# Reading the interface of a minibinder for ribosomal protein bL21c

The starting design is a helical minibinder of 66 residues that rests its first and third helices against strands and loops of its target, large ribosomal subunit protein bL21c from Guillardia theta. All structures and binding effects here are model predictions, and experiments might show something different.

Target sequence: MKYAIIEASGKQFWVEPGRFYDFNSLNVEPGDKIALTRVLLINDNGNITVGKPCLDNVKVEATVLGHLRGQKVTVYKMQPKKKTRKKQGHRTNLTRLLIDNIIN

Starting design: ADPLIEDFLRKVEKLFSPRSVRRVRRTIRRVKREAEAEAGDMSPEAARRRFLRRAFLKALRELAGD

The two are predicted to dock like this:
Amino acid sequence: MKYAIIEASGKQFWVEPGRFYDFNSLNVEPGDKIALTRVLLINDNGNITVGKPCLDNVKVEATVLGHLRGQKVTVYKMQPKKKTRKKQGHRTNLTRLLIDNIIN
Amino acid sequence: ADPLIEDFLRKVEKLFSPRSVRRVRRTIRRVKREAEAEAGDMSPEAARRRFLRRAFLKALRELAGD
């Protein structure tokens, strides 16, 4: 029961060791080991520490698994004025990181 | 009251202004109502985890805007 909340590319991510997450594209190669240092909160076995804005001396170690493109998102609202609303696919480039450890 | 939420709020009160703390408390209450409305057939453990994830993420986003 150890997790952290980190910030990357203006987004916040709840991360746990042993799981993978998709981040906005990073200039890294599969197999690289990196550290995520913008850590906003950690929970270490029920003990919460909050940063202002980030915690010093805490880092999240991750291994790059690869790159991928995000899924298209198509949204129809309950209040469409017409059925001819154009479908637009927006995909973002993502980097999948395996979270190895939270060092605090 | 969830013990992790209470611990989080206690720590936020030490670090942030009373105005920011009020915003965070309001956000956590809203997330709780939404999570209860969306719970469906979730186990109590899964529902609590989903609530905590949303509550902490949104609260920290509020604090980052200050």
């Amino acid at each position: 029961m150890k997790y952290a909340i980190i910030e990357a590319s203006g987004k916040q991510f709840w991360v746990e060791p042993g799981r993978f997450y998709d981040f906005n594209s990073l200039n890294v190669e599969p197999g690289d080991k990196i550290a995520l240092t913008r850590v906003l909160l950690i929970n270490d076995n029920g003990n919460i520490t909050v940063g202002k804005p980030c915690l010093d001396n805490v880092k999240v170690e991750a291994t790059v698994l690869g790159h991928l493109r995000g899924q298209k998102v198509t949204v129809y609202k309950m209040q469409p004025k017409k059925k001819t609303r154009k479908k637009q696919g927006h995909r973002t480039n993502l980097t999948r990181l395996l979270i190895d450890n939270i060092i605090n | 009251a969830d013990p992790l939420i209470e611990d989080f709020l206690r720590k936020v009160e030490k670090l942030f202004s009373p105005r920011s703390v009020r915003r965070v408390r309001r956000t956590i209450r809203r997330v709780k109502r939404e999570a209860e409305a969306e719970a469906g057939d979730m186990s109590p453990e899964a529902a609590r985890r989903r609530f905590l994830r949303r509550a902490f993420l949104k609260a920290l986003r509020e604090l980052a805007g200050d």

The binder's first helix and the loop after it follow the target from Gly46 to Lys52. Its third helix covers a largely hydrophobic surface that includes target Tyr3, Ile5, Trp14 and Leu41. Each candidate makes one edit to the current lead, the best binder so far.

## The first helix and the target backbone

Binder Asp7 only grazes target Gly46 and Ile48. What follows from changing aspartate 7 to glutamine?

Predicted affinity is much higher, and this candidate becomes the current lead. Gln7 hydrogen-bonds to the backbone of target Gly46 and Ile48 and lies against Asn47 and Ile48, although binder Lys11 stops packing against Ile48. The longer, neutral side chain probably reaches backbone groups that aspartate cannot, and its amide can both donate and accept hydrogen bonds.

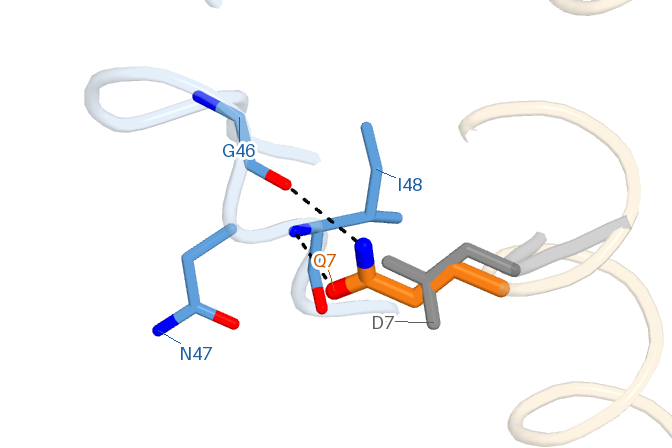
Aspartate 7 to glutamine, with the old side chain gray, the new one orange, and target Gly46, Asn47 and Ile48 blue. Throughout, dashed lines are the polar contacts of just the one model drawn; some don't hold up in repeat predictions, and the text doesn't count them.

## The third helix and the binder loop

On the third helix, Phe56 nestles against target Tyr3, Ile5, Leu41 and Ile48. How does phenylalanine 56 to histidine fare?

The candidate has lower predicted affinity. His56 gains a hydrogen bond to target Tyr3 but loses Ile48, suggesting that a smaller, polar ring covers this hydrophobic patch less well.

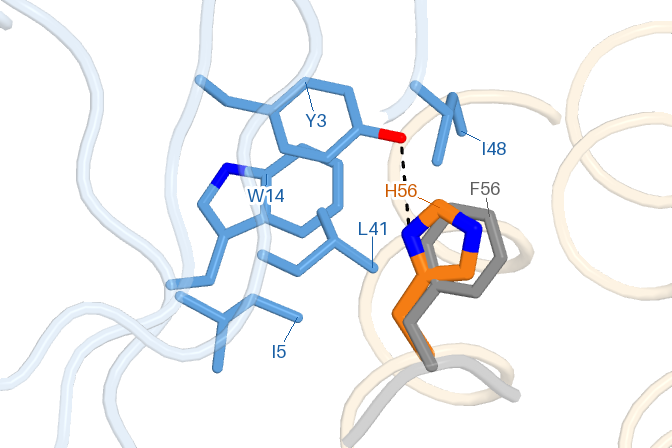
Phenylalanine 56 to histidine, beside target Tyr3, Ile5, Leu41 and Ile48.

In the binder's loop, Phe16 leans on target Lys52. What does phenylalanine 16 to methionine do?

Predicted affinity is much lower, and the binder cannot be placed reliably. There are no new contacts to interpret, but a flat ring may support the lysine's hydrocarbon stem better than a flexible chain does.

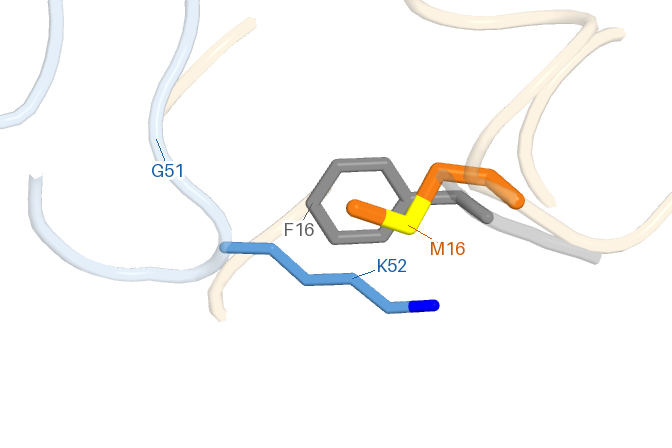
Phenylalanine 16 to methionine, near target Gly51 and Lys52.

Arg53, on the binder's third helix, lies against target Trp14. What comes of changing arginine 53 to methionine?

This edit lowers predicted affinity. Met53 still touches Trp14, so the contacts alone do not explain the drop. One possibility is a lost attraction between arginine's positive charge and the aromatic ring.

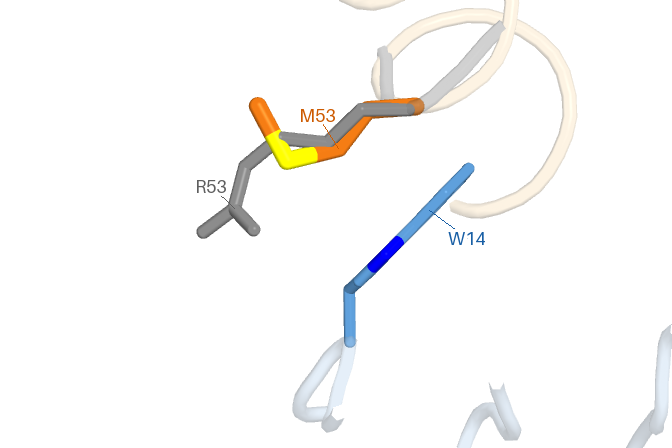
Arginine 53 to methionine, with target Trp14.

## Around target Ile48

Binder Gln7 hydrogen-bonds to the backbone of target Gly46 and Ile48. How does glutamine 7 to threonine compare?

It gives much lower predicted affinity. Thr7 scarcely reaches target Ile48, and binder Phe8 loses its contact with that residue. Though polar, threonine seems too short to make the backbone bonds.

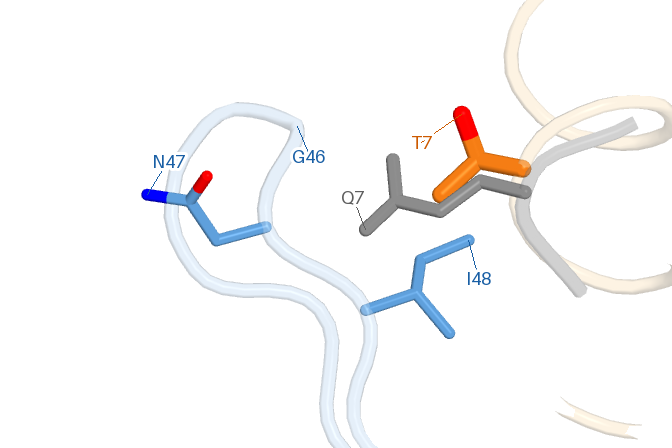
Glutamine 7 to threonine, alongside target Gly46, Asn47 and Ile48.

Besides making those bonds, binder Gln7 rests on target Asn47 and Ile48. What about glutamine 7 to histidine?

Again predicted affinity is much lower, with no dependable model of the complex. Histidine can form hydrogen bonds, but its rigid ring may not present them where the amide does.

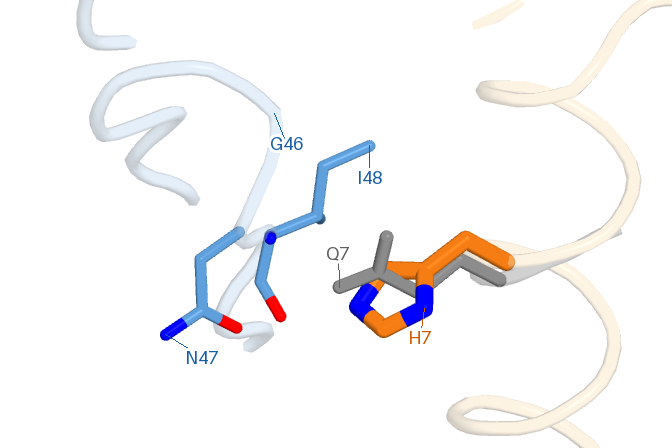
Glutamine 7 to histidine, with target Gly46, Asn47 and Ile48.

The ring of binder Phe56 spans target Tyr3, Ile5, Leu41 and Ile48. What happens on changing phenylalanine 56 to isoleucine?

Predicted affinity falls much lower, and the binder's placement becomes uncertain. Hydrophobic character alone is apparently insufficient, perhaps because a branched chain lacks the ring's breadth.

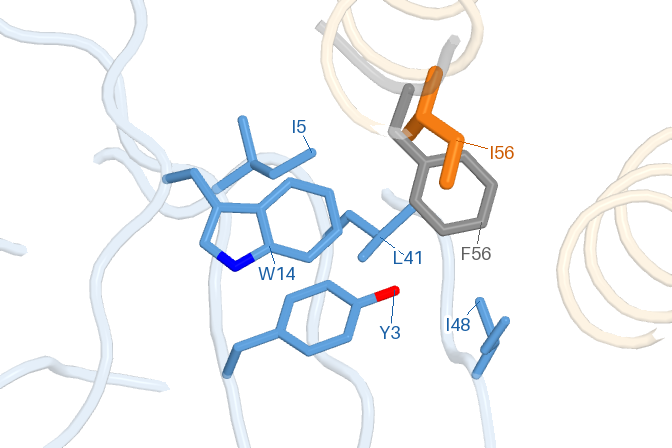
Phenylalanine 56 to isoleucine, near target Tyr3, Ile5, Leu41 and Ile48.

Binder Gln7 meets target Ile48 through both packing and a backbone hydrogen bond. Where does glutamine 7 to valine leave the design?

Its predicted affinity is much lower. Val7 still touches target Ile48, while binder Phe8 no longer does. Valine's side chain cannot hydrogen-bond, which supports the inference that glutamine's backbone bonds matter.

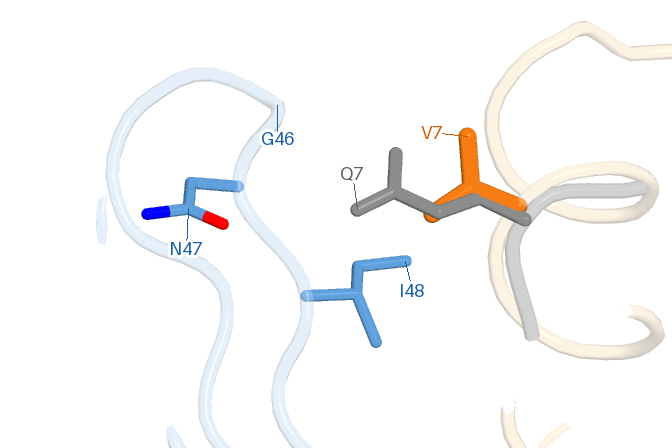
Glutamine 7 to valine, beside target Gly46, Asn47 and Ile48.

One helical turn along, binder Lys11 hydrogen-bonds to the backbone of target Ile48 and touches Val50. What is the effect of lysine 11 to threonine?

The result is much lower predicted affinity, without a trustworthy bound arrangement. Threonine probably cannot span the distance that lysine does.

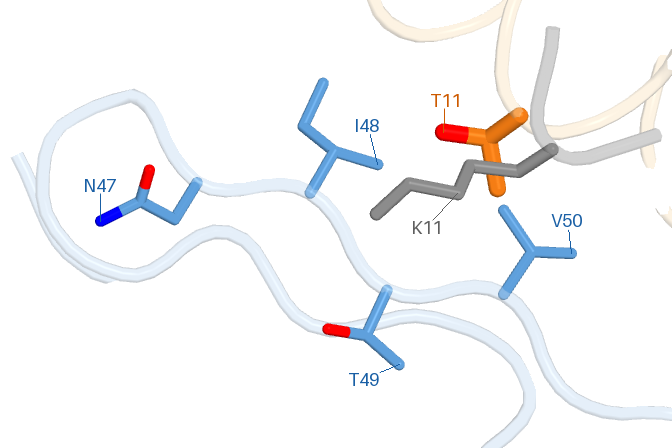
Lysine 11 to threonine, with target Ile48, Thr49 and Val50.

## The target's aromatic surface and Lys52 loop

Binder Arg53 has target Trp14 as its packing partner. How does arginine 53 to phenylalanine turn out?

Predicted affinity is much lower. Phe53 keeps the Trp14 contact, but binder Gln7 loses target Asn47 and binder Phe56 loses target Tyr3. Besides removing a charge, the rigid ring may shift how the binder sits.

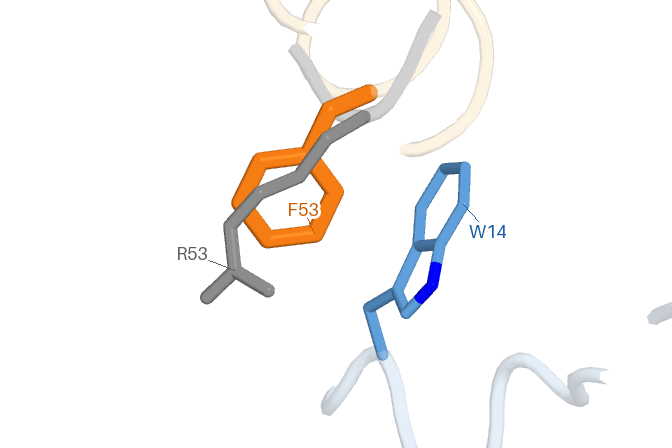
Arginine 53 to phenylalanine, next to target Trp14.

Binder Phe56 contacts target Tyr3, Ile5, Leu41 and Ile48. What does adding a hydroxyl do, in phenylalanine 56 to tyrosine?

Predicted affinity is about the same, so the current lead keeps phenylalanine. Tyr56 gains a hydrogen bond to target Tyr3 and contact with Trp14 but gives up Ile48. With the six-membered ring preserved, these changes plausibly balance.

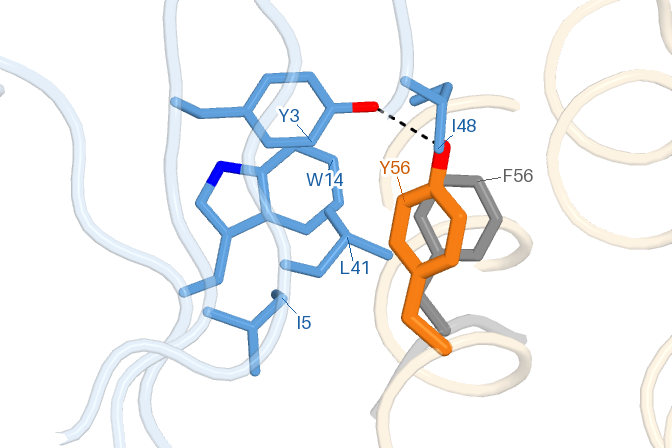
Phenylalanine 56 to tyrosine, among target Tyr3, Ile5, Trp14, Leu41 and Ile48.

Binder Phe16 sits against target Lys52. What does the same addition do in this loop, with phenylalanine 16 to tyrosine?

Here predicted affinity is higher, and the edit joins Gln7 in the current lead. Tyr16 retains the Lys52 contact and hydrogen-bonds to the backbone of target Gly51, which likely anchors the loop. Binder Arg49 also no longer sits close to the similarly charged target Arg19.

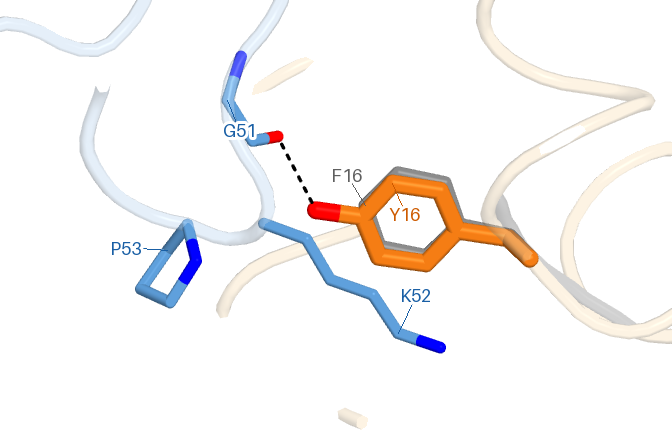
Phenylalanine 16 to tyrosine, beside target Gly51, Lys52 and Pro53.

## The third helix over target Gln12 and Ile5

Near the end of the third helix, Arg61 hydrogen-bonds to target Gln12. What follows from arginine 61 to isoleucine?

Predicted affinity is essentially unchanged, and the edit is not kept. Ile61 packs against Gln12 instead, so the hydrogen bond appears dispensable or is offset by the packing.

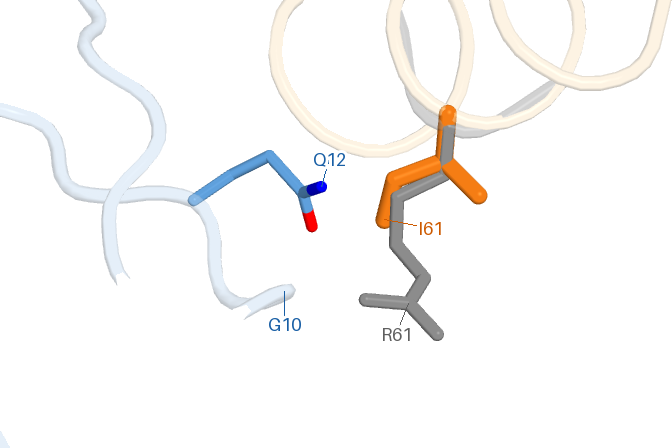
Arginine 61 to isoleucine, near target Gly10 and Gln12.

Binder Leu57 touches target Ile5 and Gln12. How does the design respond to leucine 57 to phenylalanine?

With higher predicted affinity, this candidate becomes the current lead. Phe57 keeps both contacts and adds target Phe13 and Trp14, while binder Arg49 also reaches Trp14. The larger ring probably covers more of the strand's surface.

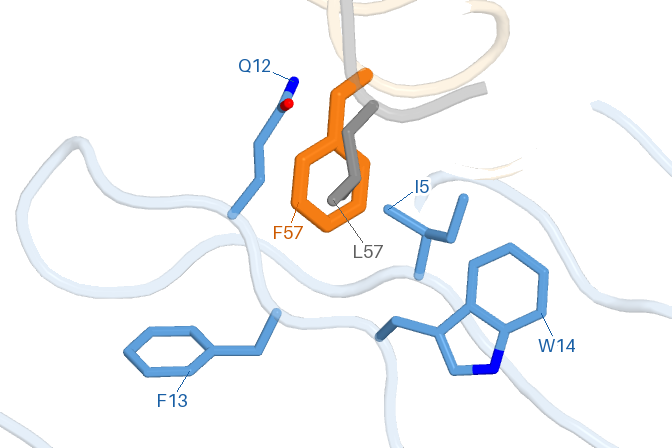
Leucine 57 to phenylalanine, with target Ile5, Gln12, Phe13 and Trp14.

Binder Arg53 still rests on target Trp14. In this setting, what does arginine 53 to isoleucine bring?

Predicted affinity comes out lower. Ile53 touches Trp14, but binder Arg49 ceases to. Methionine, phenylalanine and isoleucine all preserve the tryptophan contact yet fall short, suggesting that arginine's charge or length contributes.

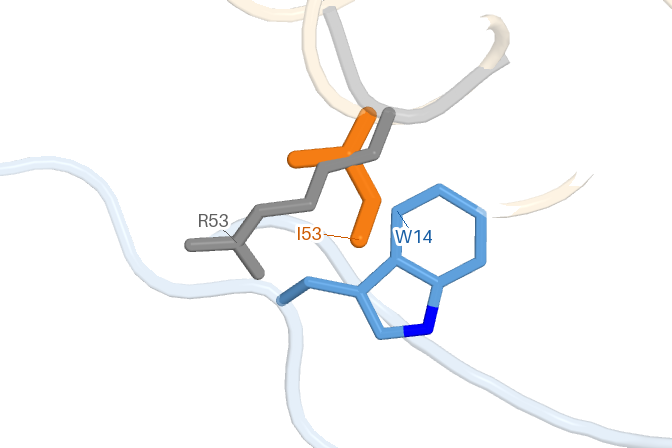
Arginine 53 to isoleucine, beside target Trp14.

In the current lead, Phe56 lies against target Ile5, Leu41 and Ile48. What results from phenylalanine 56 to valine?

Predicted affinity is much lower, and no reliable binding position emerges. As with isoleucine, a short, branched side chain probably leaves the patch poorly filled.

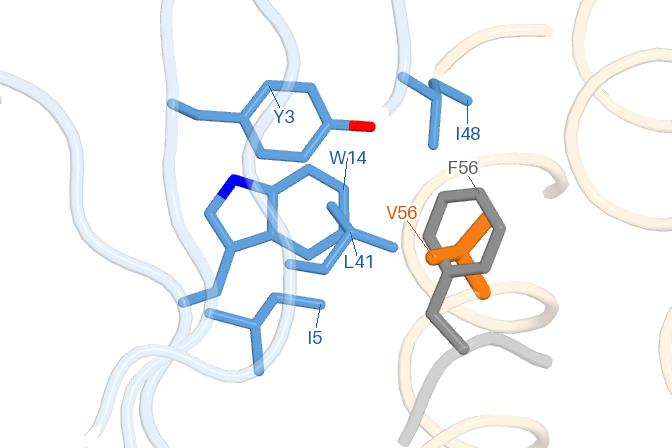
Phenylalanine 56 to valine, near target Ile5, Leu41 and Ile48.

## The whole interface

The best design combines aspartate 7 to glutamine, phenylalanine 16 to tyrosine and leucine 57 to phenylalanine. Its predicted affinity is much higher than the starting design's, and its interface is modelled with confidence.

Final design: ADPLIEQFLRKVEKLYSPRSVRRVRRTIRRVKREAEAEAGDMSPEAARRRFLRRAFFKALRELAGD

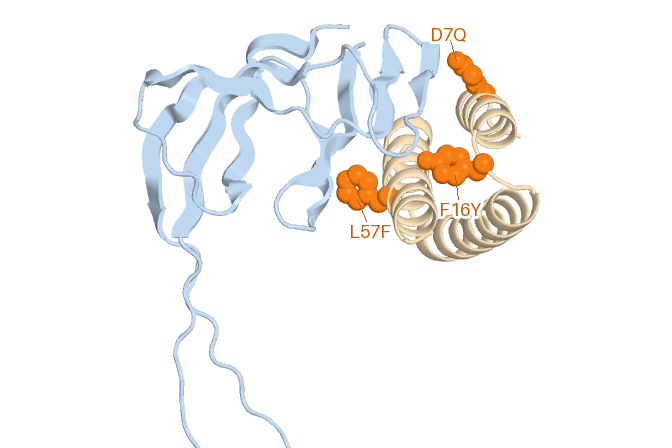
The final complex, with the target pale blue, the binder pale orange and the side chains that differ from the start as orange spheres.

The predictions favor side chains that can reach and hydrogen-bond to the target backbone between Gly46 and Gly51: glutamine at binder position 7, lysine at 11 and tyrosine at 16. Over target Ile5, Trp14 and Leu41, they favor phenylalanine or tyrosine at binder position 56, phenylalanine at 57 and arginine at 53. Position 61 accepts arginine or isoleucine. Binder Leu4, Phe8, Leu15 and Leu60 add hydrophobic packing, and Arg49 forms a salt bridge with target Glu16, though no candidate tests these positions.

The predictions disfavor threonine, valine or histidine at binder position 7, threonine at 11, methionine at 16, hydrophobic replacements at 53, and histidine or branched aliphatic side chains at 56. A new hydrogen bond appears most useful when the existing packing at that position survives alongside it.